User: One tyrosine stands out among the leucines at a mostly helical site on a cyanobacterial RNA-binding protein. I'm exploring edits to a minibinder with two helices facing it.

The target is: MDDKVQQGESWLENLLQLSGLDASVKHEAAHMADDGSCWIEIDASSLTPEQIQALTGSHGEVLDSMQYLINTTLNLGKQEGSQQPYTIELNGYRARRQAELKQIAENAVNRVLETGEEYEIPSLSSAERRQVHTYLKDYEHIKTESRGQEPDRRLVVRRLD

The starting binder is: MKKKKKKKRKEFMKIVSELKVVVDEINSLKYDKYYDHPDGKISKGDKKIIKKLEKIEKKMKKLEKKLIKSFKEIIK

Predicted structure:
């Protein structure tokens, strides 16, 4: 457990050093999430807003790519039971995005319950559609499904009754 | 200036996509090795797979260097 955290932190520190950034890992923020993912945070205190934006990308795609790299590098060739998933956080990006998805989902439910008409949530990634779907499972009288084909695939929220 | 950063980000994402293909190939070859010989004994077919893995792992290392260089361009 602690060995996996240190492996992830060391890998990320090395990437940051090789890239020439004056940034480090925020060691106190490292923790195991409920889903078994090891969360590792880049310390943004020495970074400019422009550098943070560059590390994140317009839709988190750069941060997601860094996360893909750590998971690939540290888990390549390991059996499924030996793998350790990692999540890389920067400047609260993932927490803010989760809160945004929660708000989007709640707004969709409110619109469906008020109008009785189904509502389509556009522009979510496959992972984001799954998160919203999971969040909405606890709502009575609400159903979700995905419609369309990538990149225009949408999550549709509708009323059961 | 914003267009130049978007272009560098697209270049980075292209390299990431190439790396994903190489990783998928490595995993497929390793899975084939274990399926064909569950007792772990090496055969003539295993030597061919090992040689393919060595070549692809060299390609992966080249892509990783290219990726780090592209990453550095994004954050400058």
């Amino acid at each position: 457990m602690d060995d996996k955290v240190q492996q992830g932190e060391s890998w990320l520190e090395n990437l940051l050093q090789l890239s020439g950034l004056d940034a480090s890992v925020k060691h106190e923020a490292a923790h195991m999430a409920d889903d078994g993912s090891c969360w590792i945070e880049i310390d943004a205190s020495s970074l400019t807003p422009e550098q943070i934006q560059a590390l994140t990308g317009s839709h988190g795609e750069v941060l997601d790519s860094m996360q893909y790299l750590i998971n690939t590098t540290l888990n390549l060739g390991k059996q499924e039971g030996s793998q350790q998933p990692y999540t890389i956080e920067l400047n609260g990006y993932r927490a803010r995005r989760q809160a945004e998805l929660k708000q989007i989902a709640e707004n969709a439910v409110n619109r469906v319950l008020e109008t009785g008409e189904e509502y389509e949530i556009p522009s979510l990634s496959s992972a984001e559609r799954r998160q919203v779907h999971t969040y909405l499972k606890d709502y009575e009288h609400i159903k979700t499904e995905s419609r369309g084909q990538e990149p225009d695939r949408r999550l549709v929220v509708r009323r059961l009754d | 200036m914003k267009k130049k950063k978007k272009k560098k980000r697209k270049e980075f994402m292209k390299i990431v996509s190439e790396l994903k293909v190489v990783v998928d190939e490595i995993n497929s070859l390793k899975y084939d090795k274990y399926y064909d010989h569950p007792d772990g004994k090496i055969s003539k077919g295993d030597k061919k797979i090992i040689k393919k893995l060595e070549k692809i792992e060299k390609k992966m290392k080249k892509l990783e260097k290219k990726l780090i260089k592209s990453f550095k361009e994004i954050i400058k």

Reply: The structures and effects we discuss all come from computation, not experiment. Each variant carries edits to the binder and is compared with the reference, the best design so far.

User: What's the verdict on V16I, N27E and I74L?

Reply: On the first helix, V16 rests on target S65 and N27 grazes target L76 and G77; on the second, I74 skims target A54. The prediction is favourable, so this becomes the reference. I16 adds target L69, E27 leans on L76 and L74 meets target V62, although binder M60 loses L76. Fuller hydrophobic packing may help, but no edit can be credited alone.

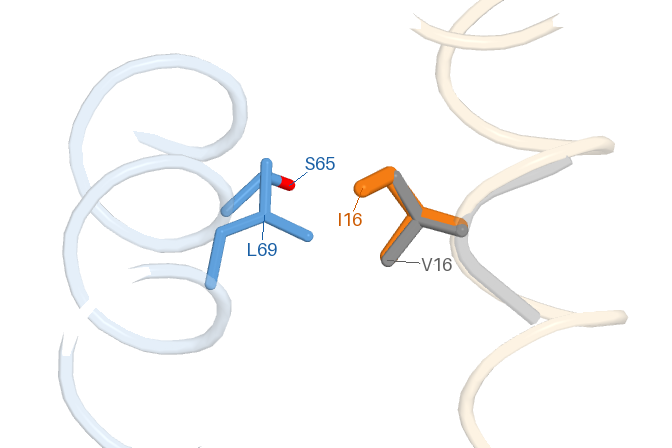
V16I beside target S65 and L69, with the old side chain gray, the new one orange and target residues blue. These views use one predicted model apiece and draw its polar contacts as dashes; a bond that most other predictions lack is treated as absent in the text.

User: Briefly, what is the expected effect of K72L?

Reply: K72, on the second helix, touches target S19. The edit is expected to diminish binding sharply, and no reliable complex emerges. This spot may need lysine's flexibility or charged tip.

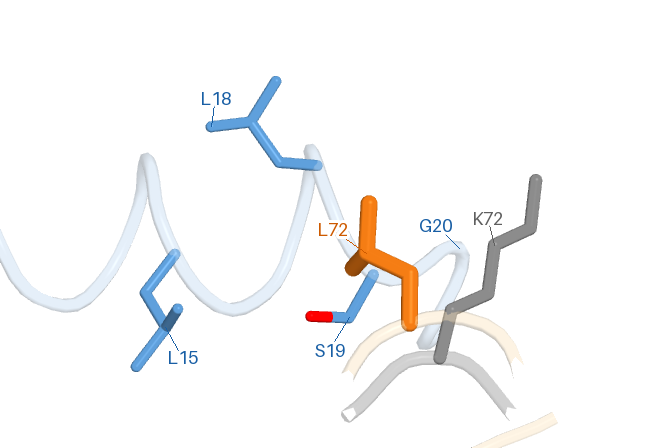
K72L with target L15, L18, S19 and G20.

User: Evaluate L19Q, E27R, I68V and I75Q against the reference.

Reply: Binder L19 brushes target Y68 and L69, E27 meets target L76, I68 touches target L18, and I75 covers target L21, A54 and L55. The variant probably underperforms badly, with no convincing placement. Polar glutamine on that hydrophobic patch is one suspect among four.

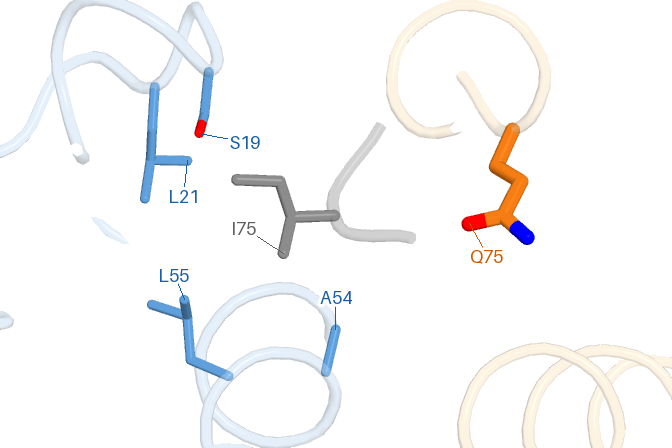
I75Q with target S19, L21, A54 and L55.

User: Quick question: do Y34S and F71Y improve binding?

Reply: Y34 grazes target Q79, while F71 nestles among target L15, S19, L55 and M66. No, predicted binding is far worse, and the docking is uncertain. Burying a hydroxyl in that greasy pocket could be costly, though Y34S may contribute.

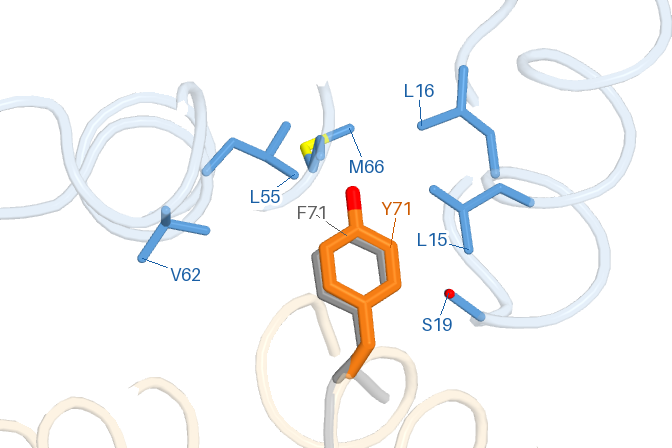
F71Y with target L15, L16, S19, L55, V62 and M66.

User: Assess whether K20S damages binding.

Reply: K20 lies against the site's tyrosine, target Y68. It does: modelled binding suffers greatly, leaving no dependable arrangement. Serine is probably too short to replace lysine's chain along the ring.

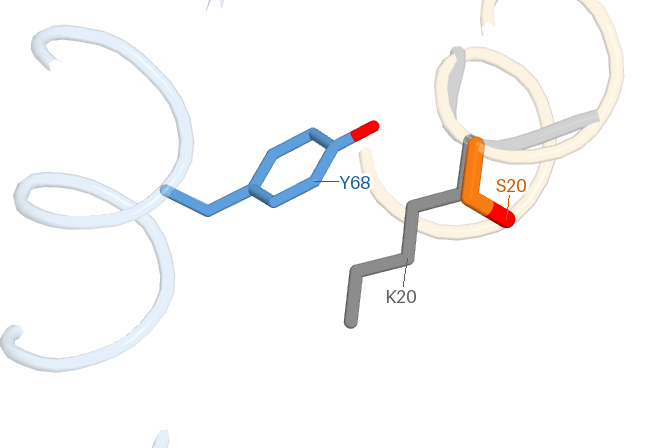
K20S with target Y68.

User: So if I introduce I75F, does binding go down?

Reply: I75 sits on target L21, A54 and L55. No, predicted binding goes up, and we keep the edit. F75 retains those partners and adds target S19, while binder K72 gains target L18. The broader ring seems to fill the patch better.

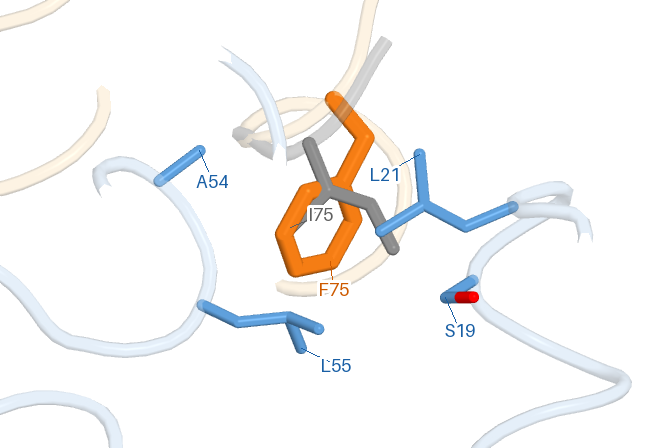
I75F with target S19, L21, A54 and L55.

User: What's the verdict on F12E, K20M and K30H?

Reply: F12 covers target V62 and S65, K20 lines target Y68, and K30 skims target G77. The prediction is very unfavourable, with no settled binding position. Putting a charge against valine or losing lysine beside the tyrosine could each be responsible.

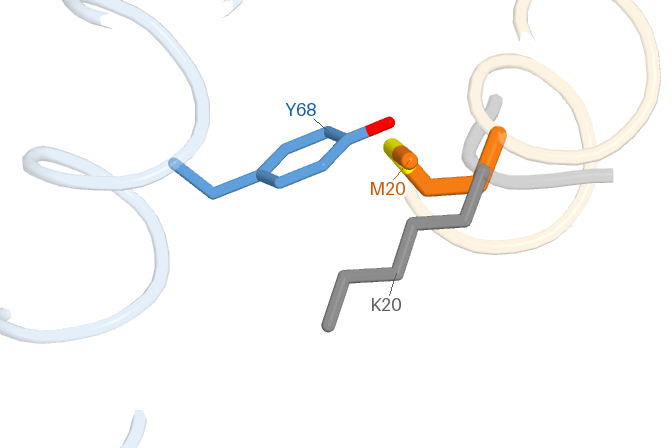
K20M with target Y68.

User: What should I expect from R9N with F75V?

Reply: R9 touches target V62 and forms a salt bridge with target E61; F75 fills the patch around target L21. Expect much weaker binding, without a trustworthy complex. Both replacements are shorter and may fail to reach their partners.

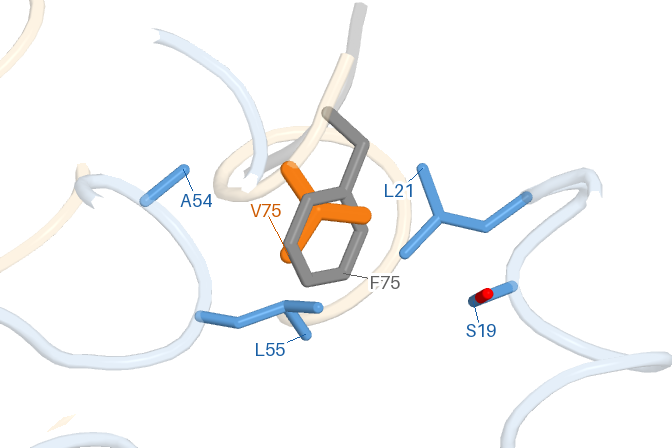
F75V with target S19, L21, A54 and L55.

User: How do Y34W and M60H compare with the reference?

Reply: Y34 has no consistent partner here, and M60 is back against target L76. The variant probably outperforms the reference and replaces it. W34 also lacks a steady partner, H60 only grazes L76, and binder V23 loses target T72, so the contacts don't explain the gain.

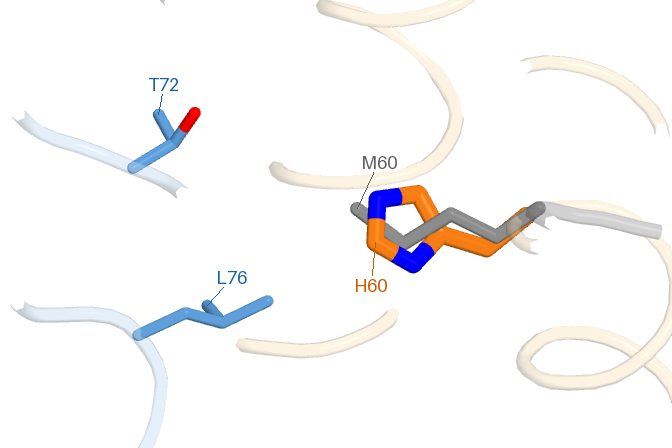
M60H with target T72 and L76.

User: Do R9I, L19M and K72M make it bind better?

Reply: R9 hydrogen-bonds to target S58 and pairs with target E61, L19 brushes target Y68 and L69, and K72 touches target L18. No, it is predicted to bind far worse, with no clear placement. Losing the polar tips at binder positions 9 and 72 may matter.

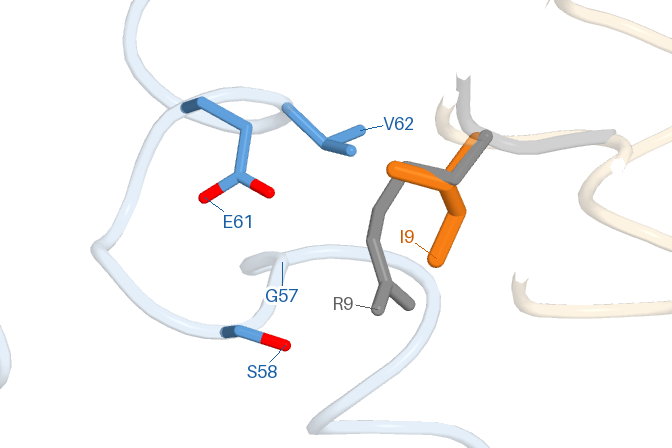
R9I with target G57, S58, E61 and V62.

User: Assess whether K30I hurts binding.

Reply: K30 only just reaches target G77, in a loop. It does: computed binding suffers, and the reference stays. I30 makes equally little contact, though binder I26 gains target L76. The contacts don't explain the loss; perhaps this edge prefers a polar residue.

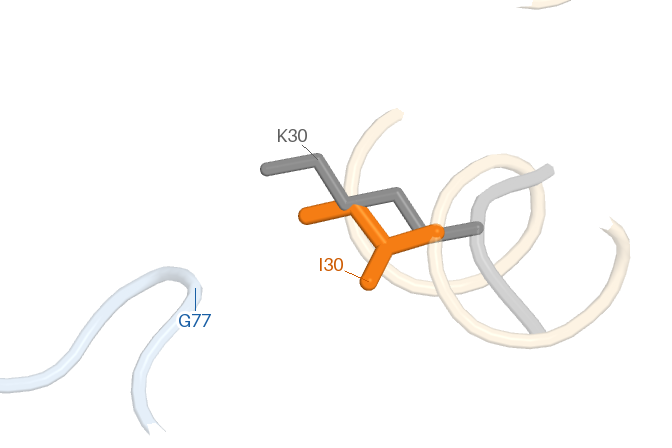
K30I with target G77.

User: If I introduce L19D, does binding drop?

Reply: L19 lightly touches target Y68 and L69. No, predicted binding holds about steady, and the edit isn't kept. D19 contacts and hydrogen-bonds to Y68, which also gains binder I16 and a backbone hydrogen bond with K20; binder V23 regains target T72. The cost of stripping water from aspartate may cancel these gains.

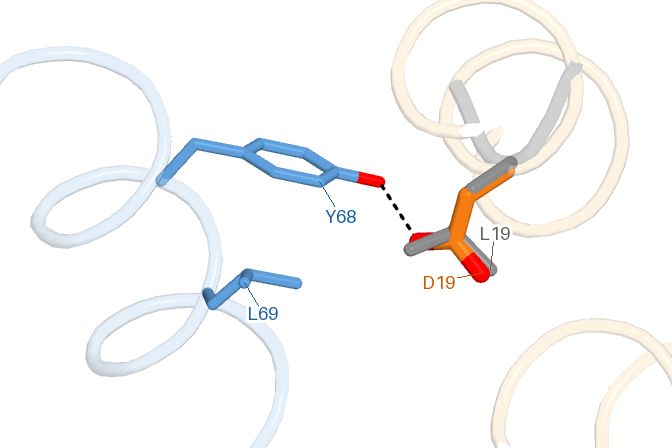
L19D with target Y68 and L69.

User: And the verdict on L19I, L67F and F75R?

Reply: L19 is at the edge of target Y68, L67 rests on target L69, and F75 covers target S19, L21, A54 and L55. The prediction is strongly unfavourable, giving no credible complex. Arginine's charge plausibly suits that patch poorly, though L67F could also crowd the interface.

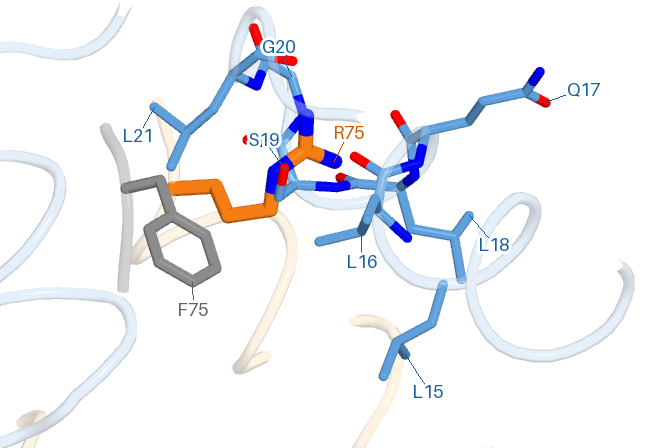
F75R with target residues L15 through L21.

User: What is the expected effect of L19A with F75W?

Reply: L19 skims target Y68 and L69, and F75 occupies the same patch. Binding is expected to fall steeply, with the docking unresolved. Tryptophan may be too bulky, but alanine's part can't be separated out.

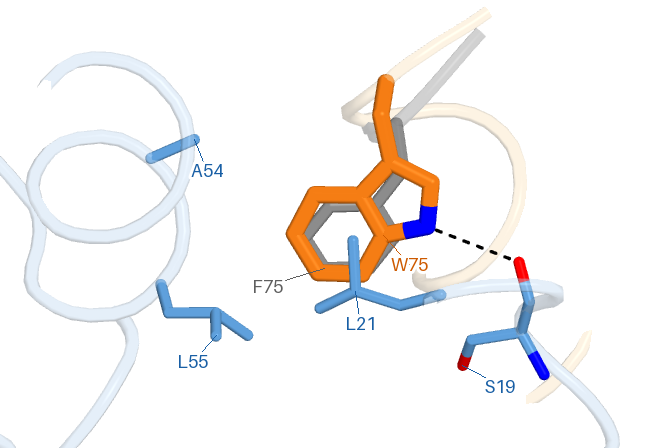
F75W with target S19, L21, A54 and L55.

User: Evaluate R9E, L19M, I50V and L67I against the reference.

Reply: R9 engages target S58, E61 and V62, L19 brushes target Y68 and L69, I50 has no regular partner, and L67 meets target L69. The variant probably outperforms the reference, so all four edits carry forward. E9 touches target G57, S58 and V62, hydrogen-bonding to both backbone and side chain of S58. M19 grazes Y68, V50 stays clear and I67 keeps L69, while binder I26 and F71 gain target L76 and L55 respectively. The loop hydrogen bonds may offset having a like charge near E61, though no edit is isolated.

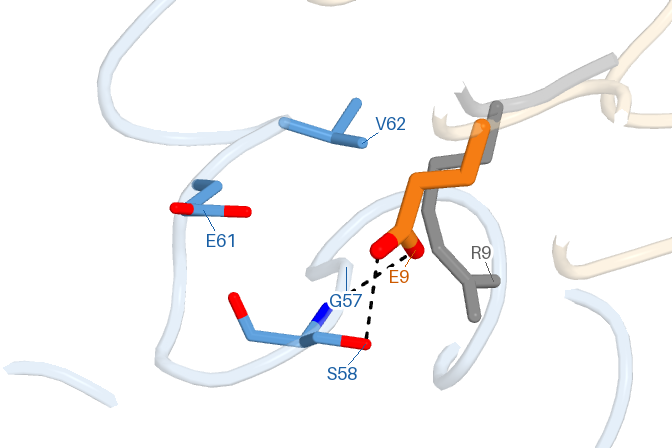
R9E with target G57, S58, E61 and V62.

User: Does M19D improve binding?

Reply: M19 makes only glancing contact with target Y68. No, predicted binding stays about the same, so methionine remains. D19 again contacts and hydrogen-bonds to Y68, as binder I16 and the K20 backbone also engage it, but F71 loses target L55. Again the polar gains seem only to break even.

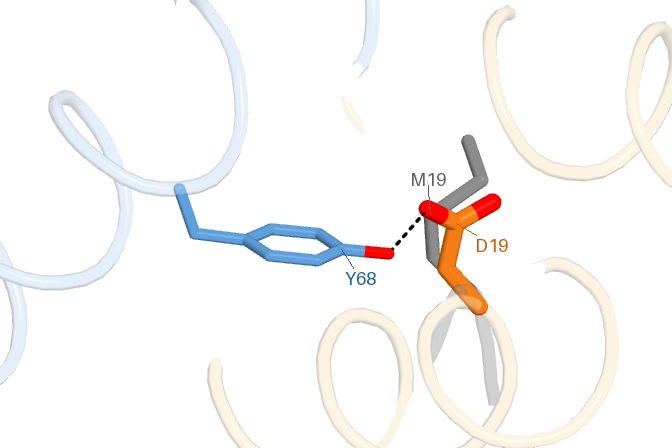
M19D with target Y68.

User: Which design is best overall, and what does this target want?

Reply: The best carries R9E, V16I, L19M, N27E, Y34W, I50V, M60H, L67I, I74L and I75F. It has a confidently modelled interface and is predicted to bind far better than the start.

Its sequence is: MKKKKKKKEKEFMKIISEMKVVVDEIESLKYDKWYDHPDGKISKGDKKIVKKLEKIEKKHKKLEKKIIKSFKELFK

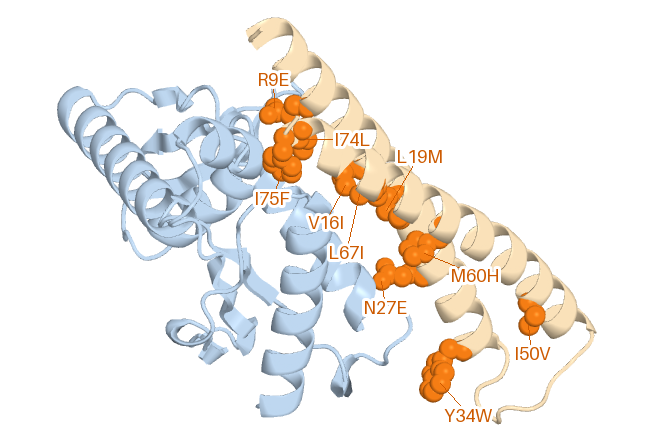
The final complex, with the target pale blue, the binder pale orange and side chains changed from the start as orange spheres.

The predictions favor a hydrophobic centre: binder F71 among target L15, L55 and M66, and F75 over target L21, A54 and L55. Binder F12 and L74 cover target V62, I16 and I67 meet target L69, I68 meets target L18, and I26 and E27 rest on target L76.

Around it, they favor long polar side chains: binder K20 along target Y68, K72 by target L18 and S19, and a hydrogen-bonding residue at position 9 for target S58, where the salt bridge to E61 appears dispensable. Binder position 19 tolerates leucine, methionine or aspartate.

The clearest edits to avoid are K20S, K72L and, less severely, K30I. Polar replacements for the binder's three interface phenylalanines, and valine or tryptophan at position 75, also look risky, although that evidence comes only from combined edits.